Mutating a nanobody against an N-acetyltransferase domain-containing protein

The target, an N-acetyltransferase domain-containing protein or one domain of it: MTEYKDSLAESFKAGVTTVRNDKFHRYELHVDGELAVISQFLDKPGHIDFIHTETKPQFNGQGLAKVLAHFALDDVVASGKRIIPHCPYIAAYLKKHEGYEQDVDWPAEMPVGEPDNE

The starting nanobody: QVQLVESGGGLVQAGGSLRLSCAASGRTYIIYRMGWFRQAQGKEREFVATISLVFGTTYYTNSVKGRFTISRDDATNTVYLQMNSLKPEDTAIYYCAALPFSSSTGGTEPGGYAYWGQGTQVTVSS

The site covers several target strands, including the one bearing Ile51, His52 and Glu54, with nearby helix and loop residues and the C-terminal tail. Numbering runs sequentially along each chain, not by an antibody scheme. The structures and binding effects here may be plausible, but all are computed, not measured. The starting nanobody is the first running best.

In the nanobody's CDR2, Val54 rests against target Ile38 and Glu54. How does the valine 54 to leucine mutant stack up against the running best on binding?

Prediction: Behind it. No reliable bound pose emerges. The longer leucine may not fit where compact valine does.

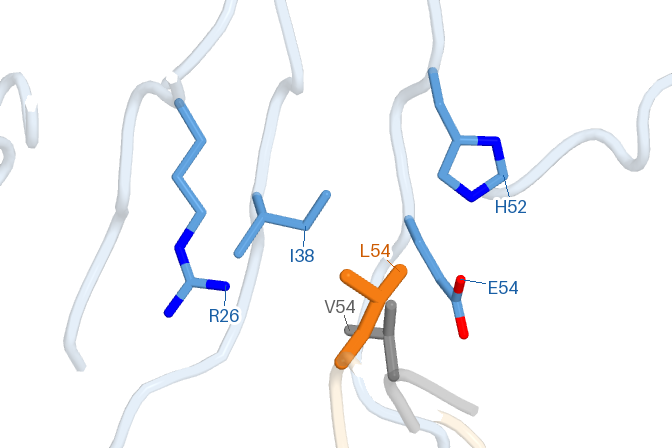
Valine 54 to leucine near target Ile38, His52 and Glu54, with the old side chain gray, the new one orange and target residues blue. These views use one predicted model apiece and draw its polar contacts as dashes; the text goes by what most predictions agree on, which may be fewer bonds.

Arg33 in CDR1 forms a salt bridge with target Asp116. I'm curious: does arginine 33 to proline leave the target bound more firmly?

Prediction: No, less firmly. The model cannot place this mutant with confidence. Proline removes the charge and constrains the backbone, and either could be responsible.

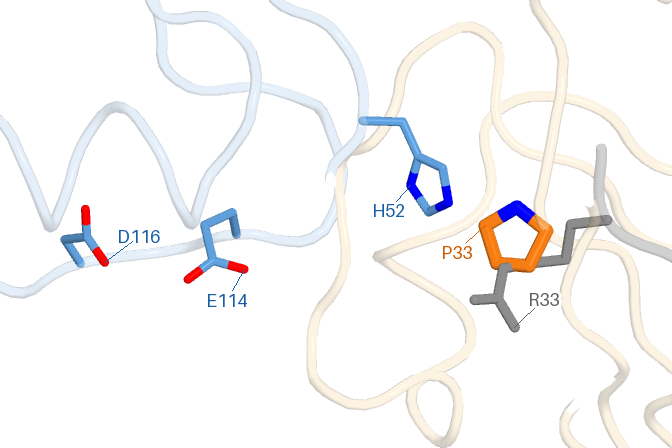
Arginine 33 to proline, with target His52, Glu114 and Asp116.

Phe55 in CDR2 lies across target Leu35, Ala36, Glu54, Thr55 and Lys56. Could you tell me whether phenylalanine 55 to glutamine tends to improve or spoil binding?

Prediction: It tends to spoil it badly, leaving no dependable pose. A flexible, polar side chain is probably a poor substitute for a flat, nonpolar ring spanning two strands.

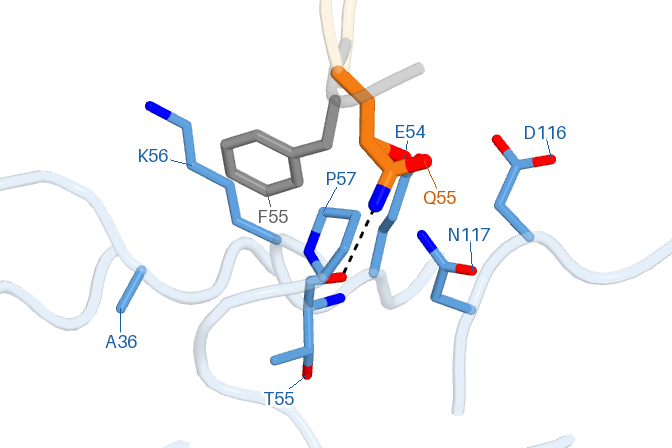
Phenylalanine 55 to glutamine, with target Ala36, Glu54, Thr55 and Lys56.

With Phe55 still covering that patch, how does phenylalanine 55 to serine compare with the running best?

Prediction: Far behind it. The binding position is again uncertain. Serine is likely too small and polar to cover the same surface.

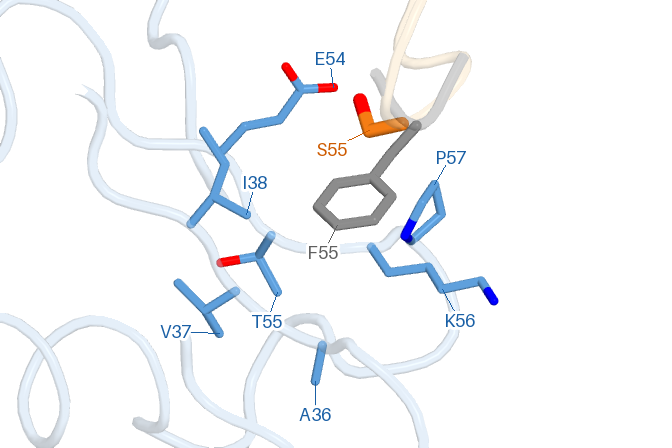
Phenylalanine 55 to serine, laid onto the earlier pose, with target Ala36, Ile38, Glu54 and Lys56.

Gly56 in CDR2 has no consistent contact with the target. Would glycine 56 to arginine give a firmer hold?

Prediction: No, a weaker one, with no trustworthy pose. Contacts do not explain this, though glycine may allow a backbone turn that positions the neighboring Phe55.

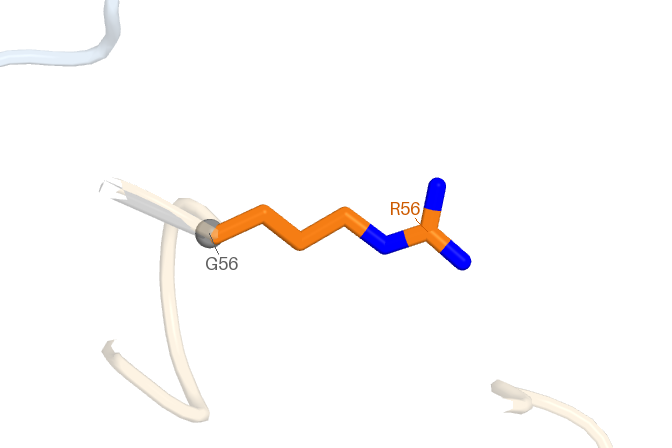
Glycine 56 to arginine, laid onto the earlier pose, with no target residue near enough to draw.

Tyr32 in CDR1 leans on target His52. Does tyrosine 32 to asparagine tend to help or harm binding?

Prediction: It tends to help, and this mutant becomes the running best. Asn32 only grazes target His52 and Glu54. The nanobody shifts, bringing its Phe101 against His52 while losing the Arg33 salt bridge and a hydrogen bond from its Ser52 to target Glu54. The smaller residue may make room for a better overall fit.

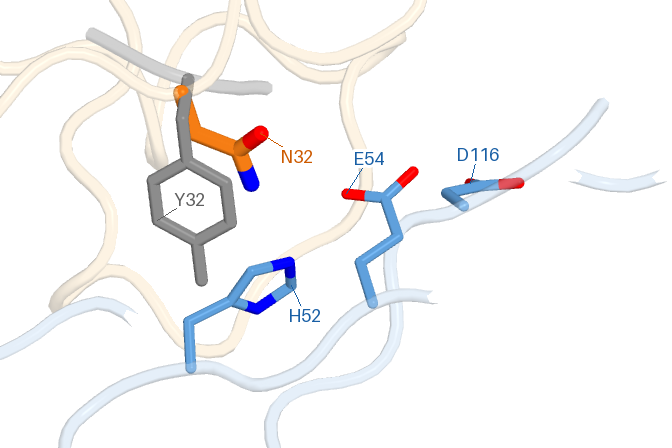
Tyrosine 32 to asparagine, with target His52, Glu54 and Asp116.

In the running best, which now carries Asn32, CDR1's Tyr29 sits against target His25 and makes a backbone hydrogen bond with target Gln40. Where does tyrosine 29 to serine stand on binding?

Prediction: Far behind the running best. No convincing pose is found. Serine could still make a backbone bond, so the missing ring is the likelier cause.

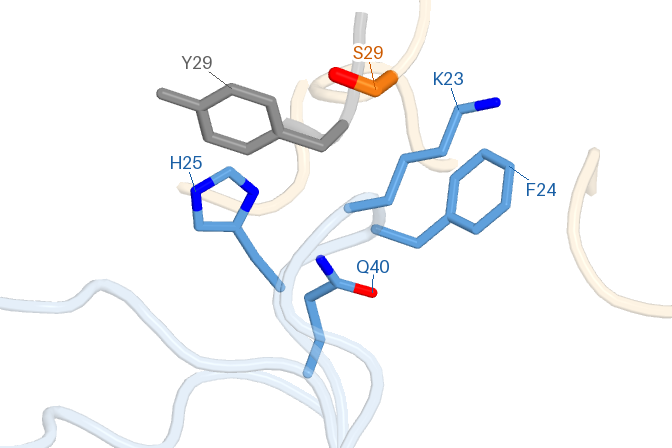
Tyrosine 29 to serine, with target Phe24, His25 and Gln40.

Nanobody Phe55 now touches target Val37 as well as its earlier partners. With Asn32 in place, I wonder whether phenylalanine 55 to glutamine binds more firmly than the running best.

Prediction: No, much less firmly, and its placement is unresolved. The shifted nanobody seems to depend on this ring too.

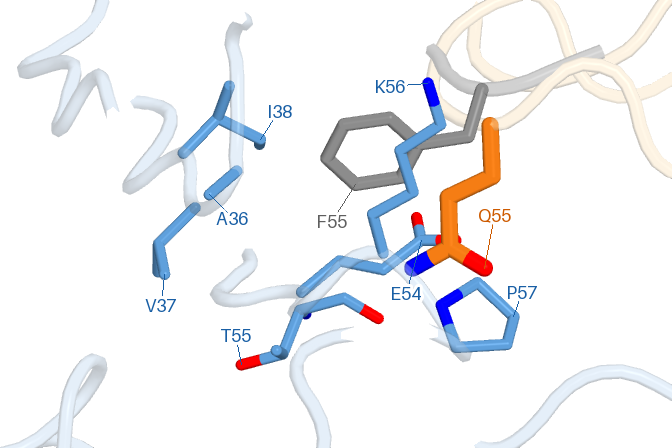
Phenylalanine 55 to glutamine, laid onto the earlier pose, with target Ala36, Val37, Glu54 and Lys56.

Ser104 in CDR3 just brushes target Val112, Gly113 and Glu114. Is serine 104 to leucine likely to improve or spoil binding?

Prediction: It seems to do neither, and Ser104 stays. Leucine finds no lasting contact, the pose moves, and nanobody Val54 leaves target Glu54. A hydrophobic side chain probably offers little without a surface to settle on.

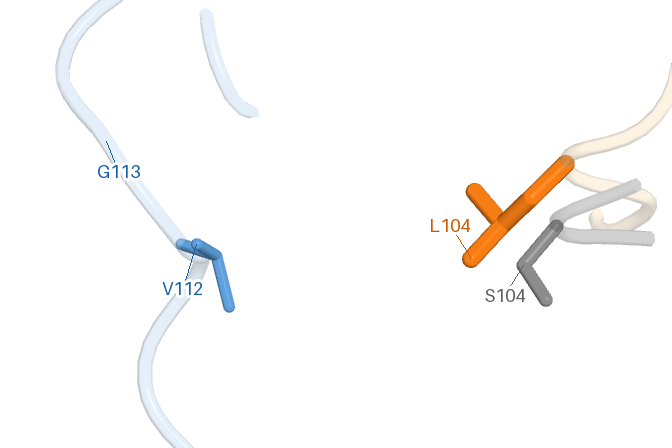
Serine 104 to leucine, with target Val112 and Gly113.

Nanobody Phe55 spans target Leu35 to Val37 and Glu54 to Lys56. How does phenylalanine 55 to leucine measure up against the running best?

Prediction: Far behind it. The model settles on no firm pose. Leucine is also nonpolar, which suggests that the ring's size and flatness matter beyond hydrophobicity.

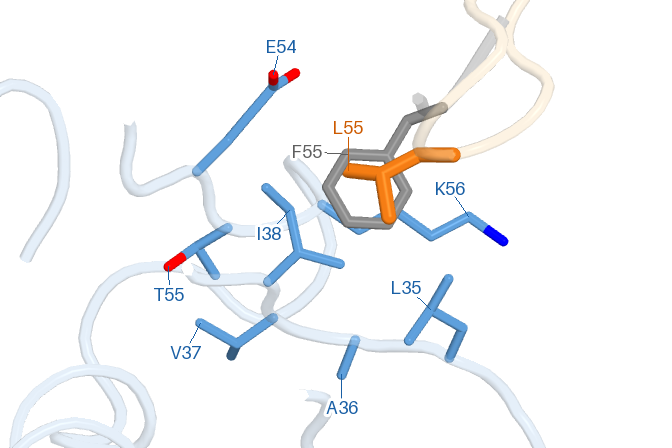
Phenylalanine 55 to leucine, with target Leu35, Ala36, Val37, Glu54 and Lys56.

Nanobody Tyr29 contacts target His25 and Gln40. I'd welcome your insight: does tyrosine 29 to glutamine hold the target more firmly?

Prediction: No, much less firmly. Gln29 keeps both the His25 contact and the backbone bond to Gln40, but the pose changes and nanobody Val54 parts from target Glu54. The contacts hardly explain so large a drop; an aromatic ring may simply suit the histidine better.

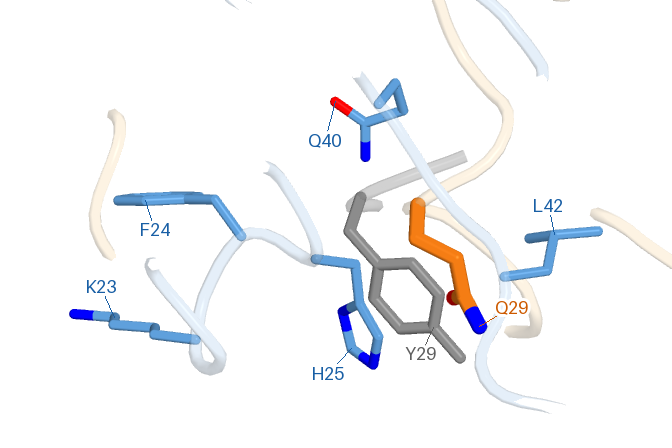
Tyrosine 29 to glutamine, with target His25, Gln40 and Leu42.

The ring of nanobody Phe55 lies over the strands bearing target Ala36 and Glu54. Please let me know whether phenylalanine 55 to tyrosine tends to improve or spoil binding.

Prediction: It tends to spoil it badly. Tyr55 keeps the old partners except Val37 and adds hydrogen bonds to the backbone of target Ala36 and Glu54. Nanobody Phe101 gains target Ile38, while Val54 loses target Glu54. These contacts do not account for the loss. Perhaps the hydroxyl disturbs a close fit, or costs more to strip of water than its bonds repay.

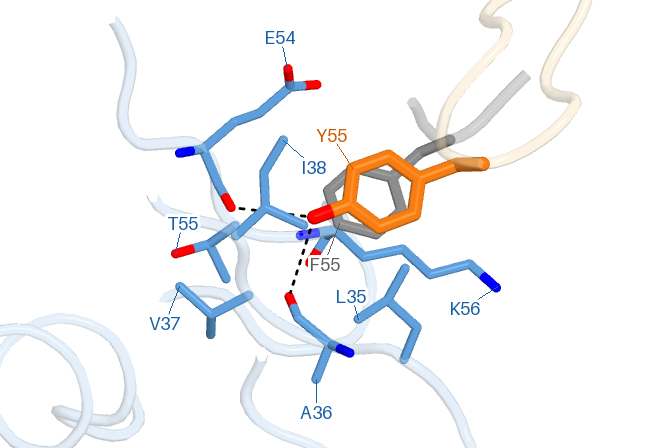
Phenylalanine 55 to tyrosine, with target Ala36, Val37, Ile38 and Glu54.

Pro100 in CDR3 makes no regular contact with the target. How does proline 100 to leucine fare against the running best?

Prediction: Ahead of it, so Leu100 is carried forward with Asn32. Leucine meets target Ile51, and the pose adjusts. Nanobody Asn32 settles against target His52, Ser52 regains its bond to target Glu54, and Phe101 trades target Gln40 and His52 for His86. Both the new nonpolar contact and a freer backbone may contribute.

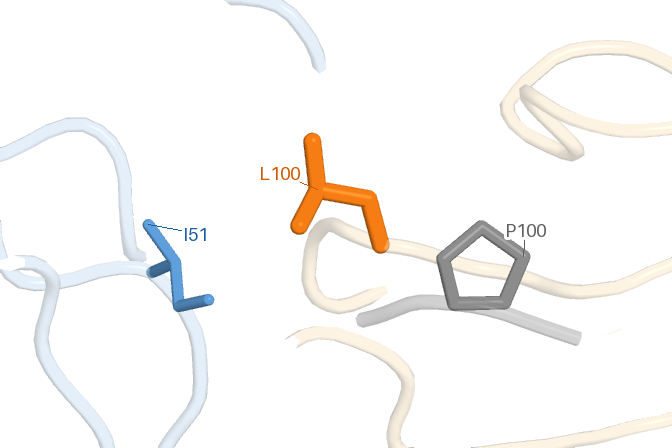
Proline 100 to leucine, with target Ile51.

Phe101 in CDR3 now nestles against target Ile51, His86 and Pro111. Does phenylalanine 101 to tyrosine leave the target more firmly bound?

Prediction: Yes, more firmly, and Tyr101 joins the running best. It keeps the same partners, while the pose shifts and nanobody Ser102 loses a hydrogen bond to the backbone of target Thr53. No new contact explains the gain, though the hydroxyl may suit the polar surroundings near target Asp49.

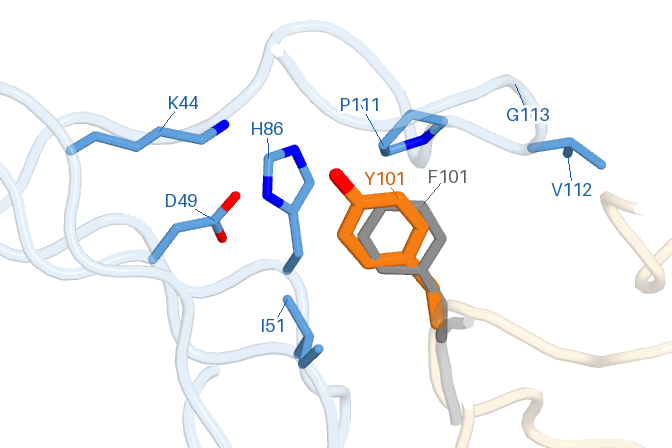
Phenylalanine 101 to tyrosine, with target Asp49, Ile51, His86 and Pro111.

Leu99 in CDR3 has no stable contact with the target. Would leucine 99 to arginine tend to strengthen or weaken binding?

Prediction: It tends to strengthen it, and Arg99 is kept. Arginine only skims target His52, but nanobody Asn32 gains a hydrogen bond to target Gln40, and Ser102 exchanges target Pro88 for His52. The benefit may be indirect, through loop positioning or a positive charge near an acidic target.

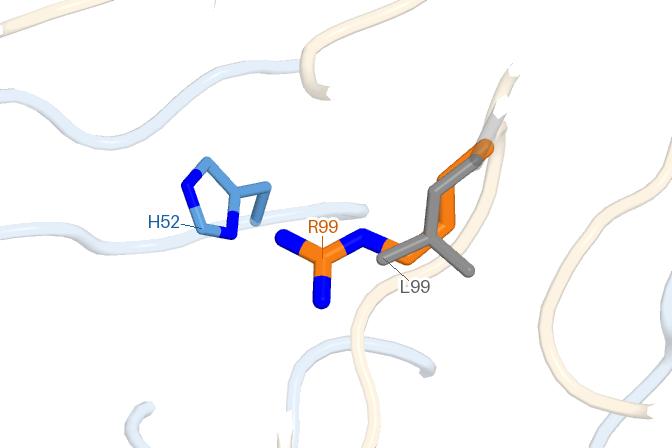
Leucine 99 to arginine, with target His52.

The best design overall carries Asn32, Arg99, Leu100 and Tyr101. It is predicted to bind far better than the start, with a confidently modelled interface.

Its sequence: QVQLVESGGGLVQAGGSLRLSCAASGRTYIINRMGWFRQAQGKEREFVATISLVFGTTYYTNSVKGRFTISRDDATNTVYLQMNSLKPEDTAIYYCAARLYSSSTGGTEPGGYAYWGQGTQVTVSS

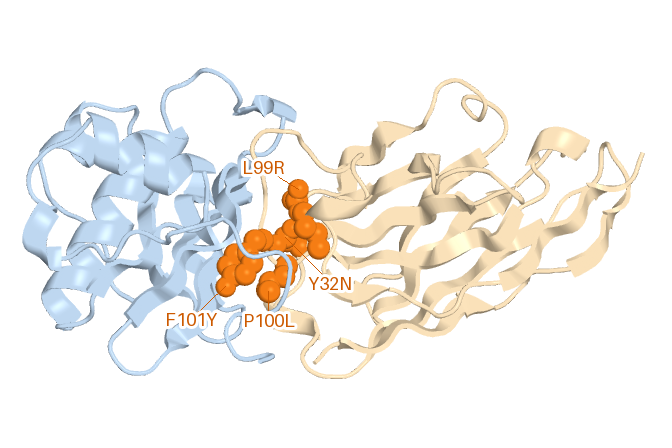
The whole final complex, with the target pale blue, the nanobody pale orange and the side chains that differ from the start as orange spheres.

What does this target want from a binder? In CDR2, the predictions favor phenylalanine at 55, over target Leu35, Ala36 and Glu54 to Lys56. Beside it they favor compact Val54 against target Ile38 and Glu54, and glycine at 56, while Ser52 hydrogen bonds to Glu54. In CDR1, they favor aromatic Tyr29 against target His25 and small, polar Asn32 at target Gln40 and His52.

In CDR3, they favor arginine at 99, nonpolar leucine at 100 and tyrosine at 101. In the final model, Leu100 lies against target Gly113 and Glu114, and Tyr101 hydrogen bonds to target Asp49 amid Ile51, His86, Pro111 and Pro115. Nanobody Ser102 pairs with the backbone of target Ile51, and Arg27 forms a salt bridge with target Glu114, though neither was mutated.

The predictions argue against glutamine, serine, leucine or even tyrosine at nanobody position 55, and against serine or glutamine at 29. Leucine at 54, arginine at 56 and proline at 33 carry smaller predicted costs, and leucine at 104 offers nothing. The same added hydroxyl is favored at 101 and disfavored at 55, so each side chain has to be judged against its own patch of the target.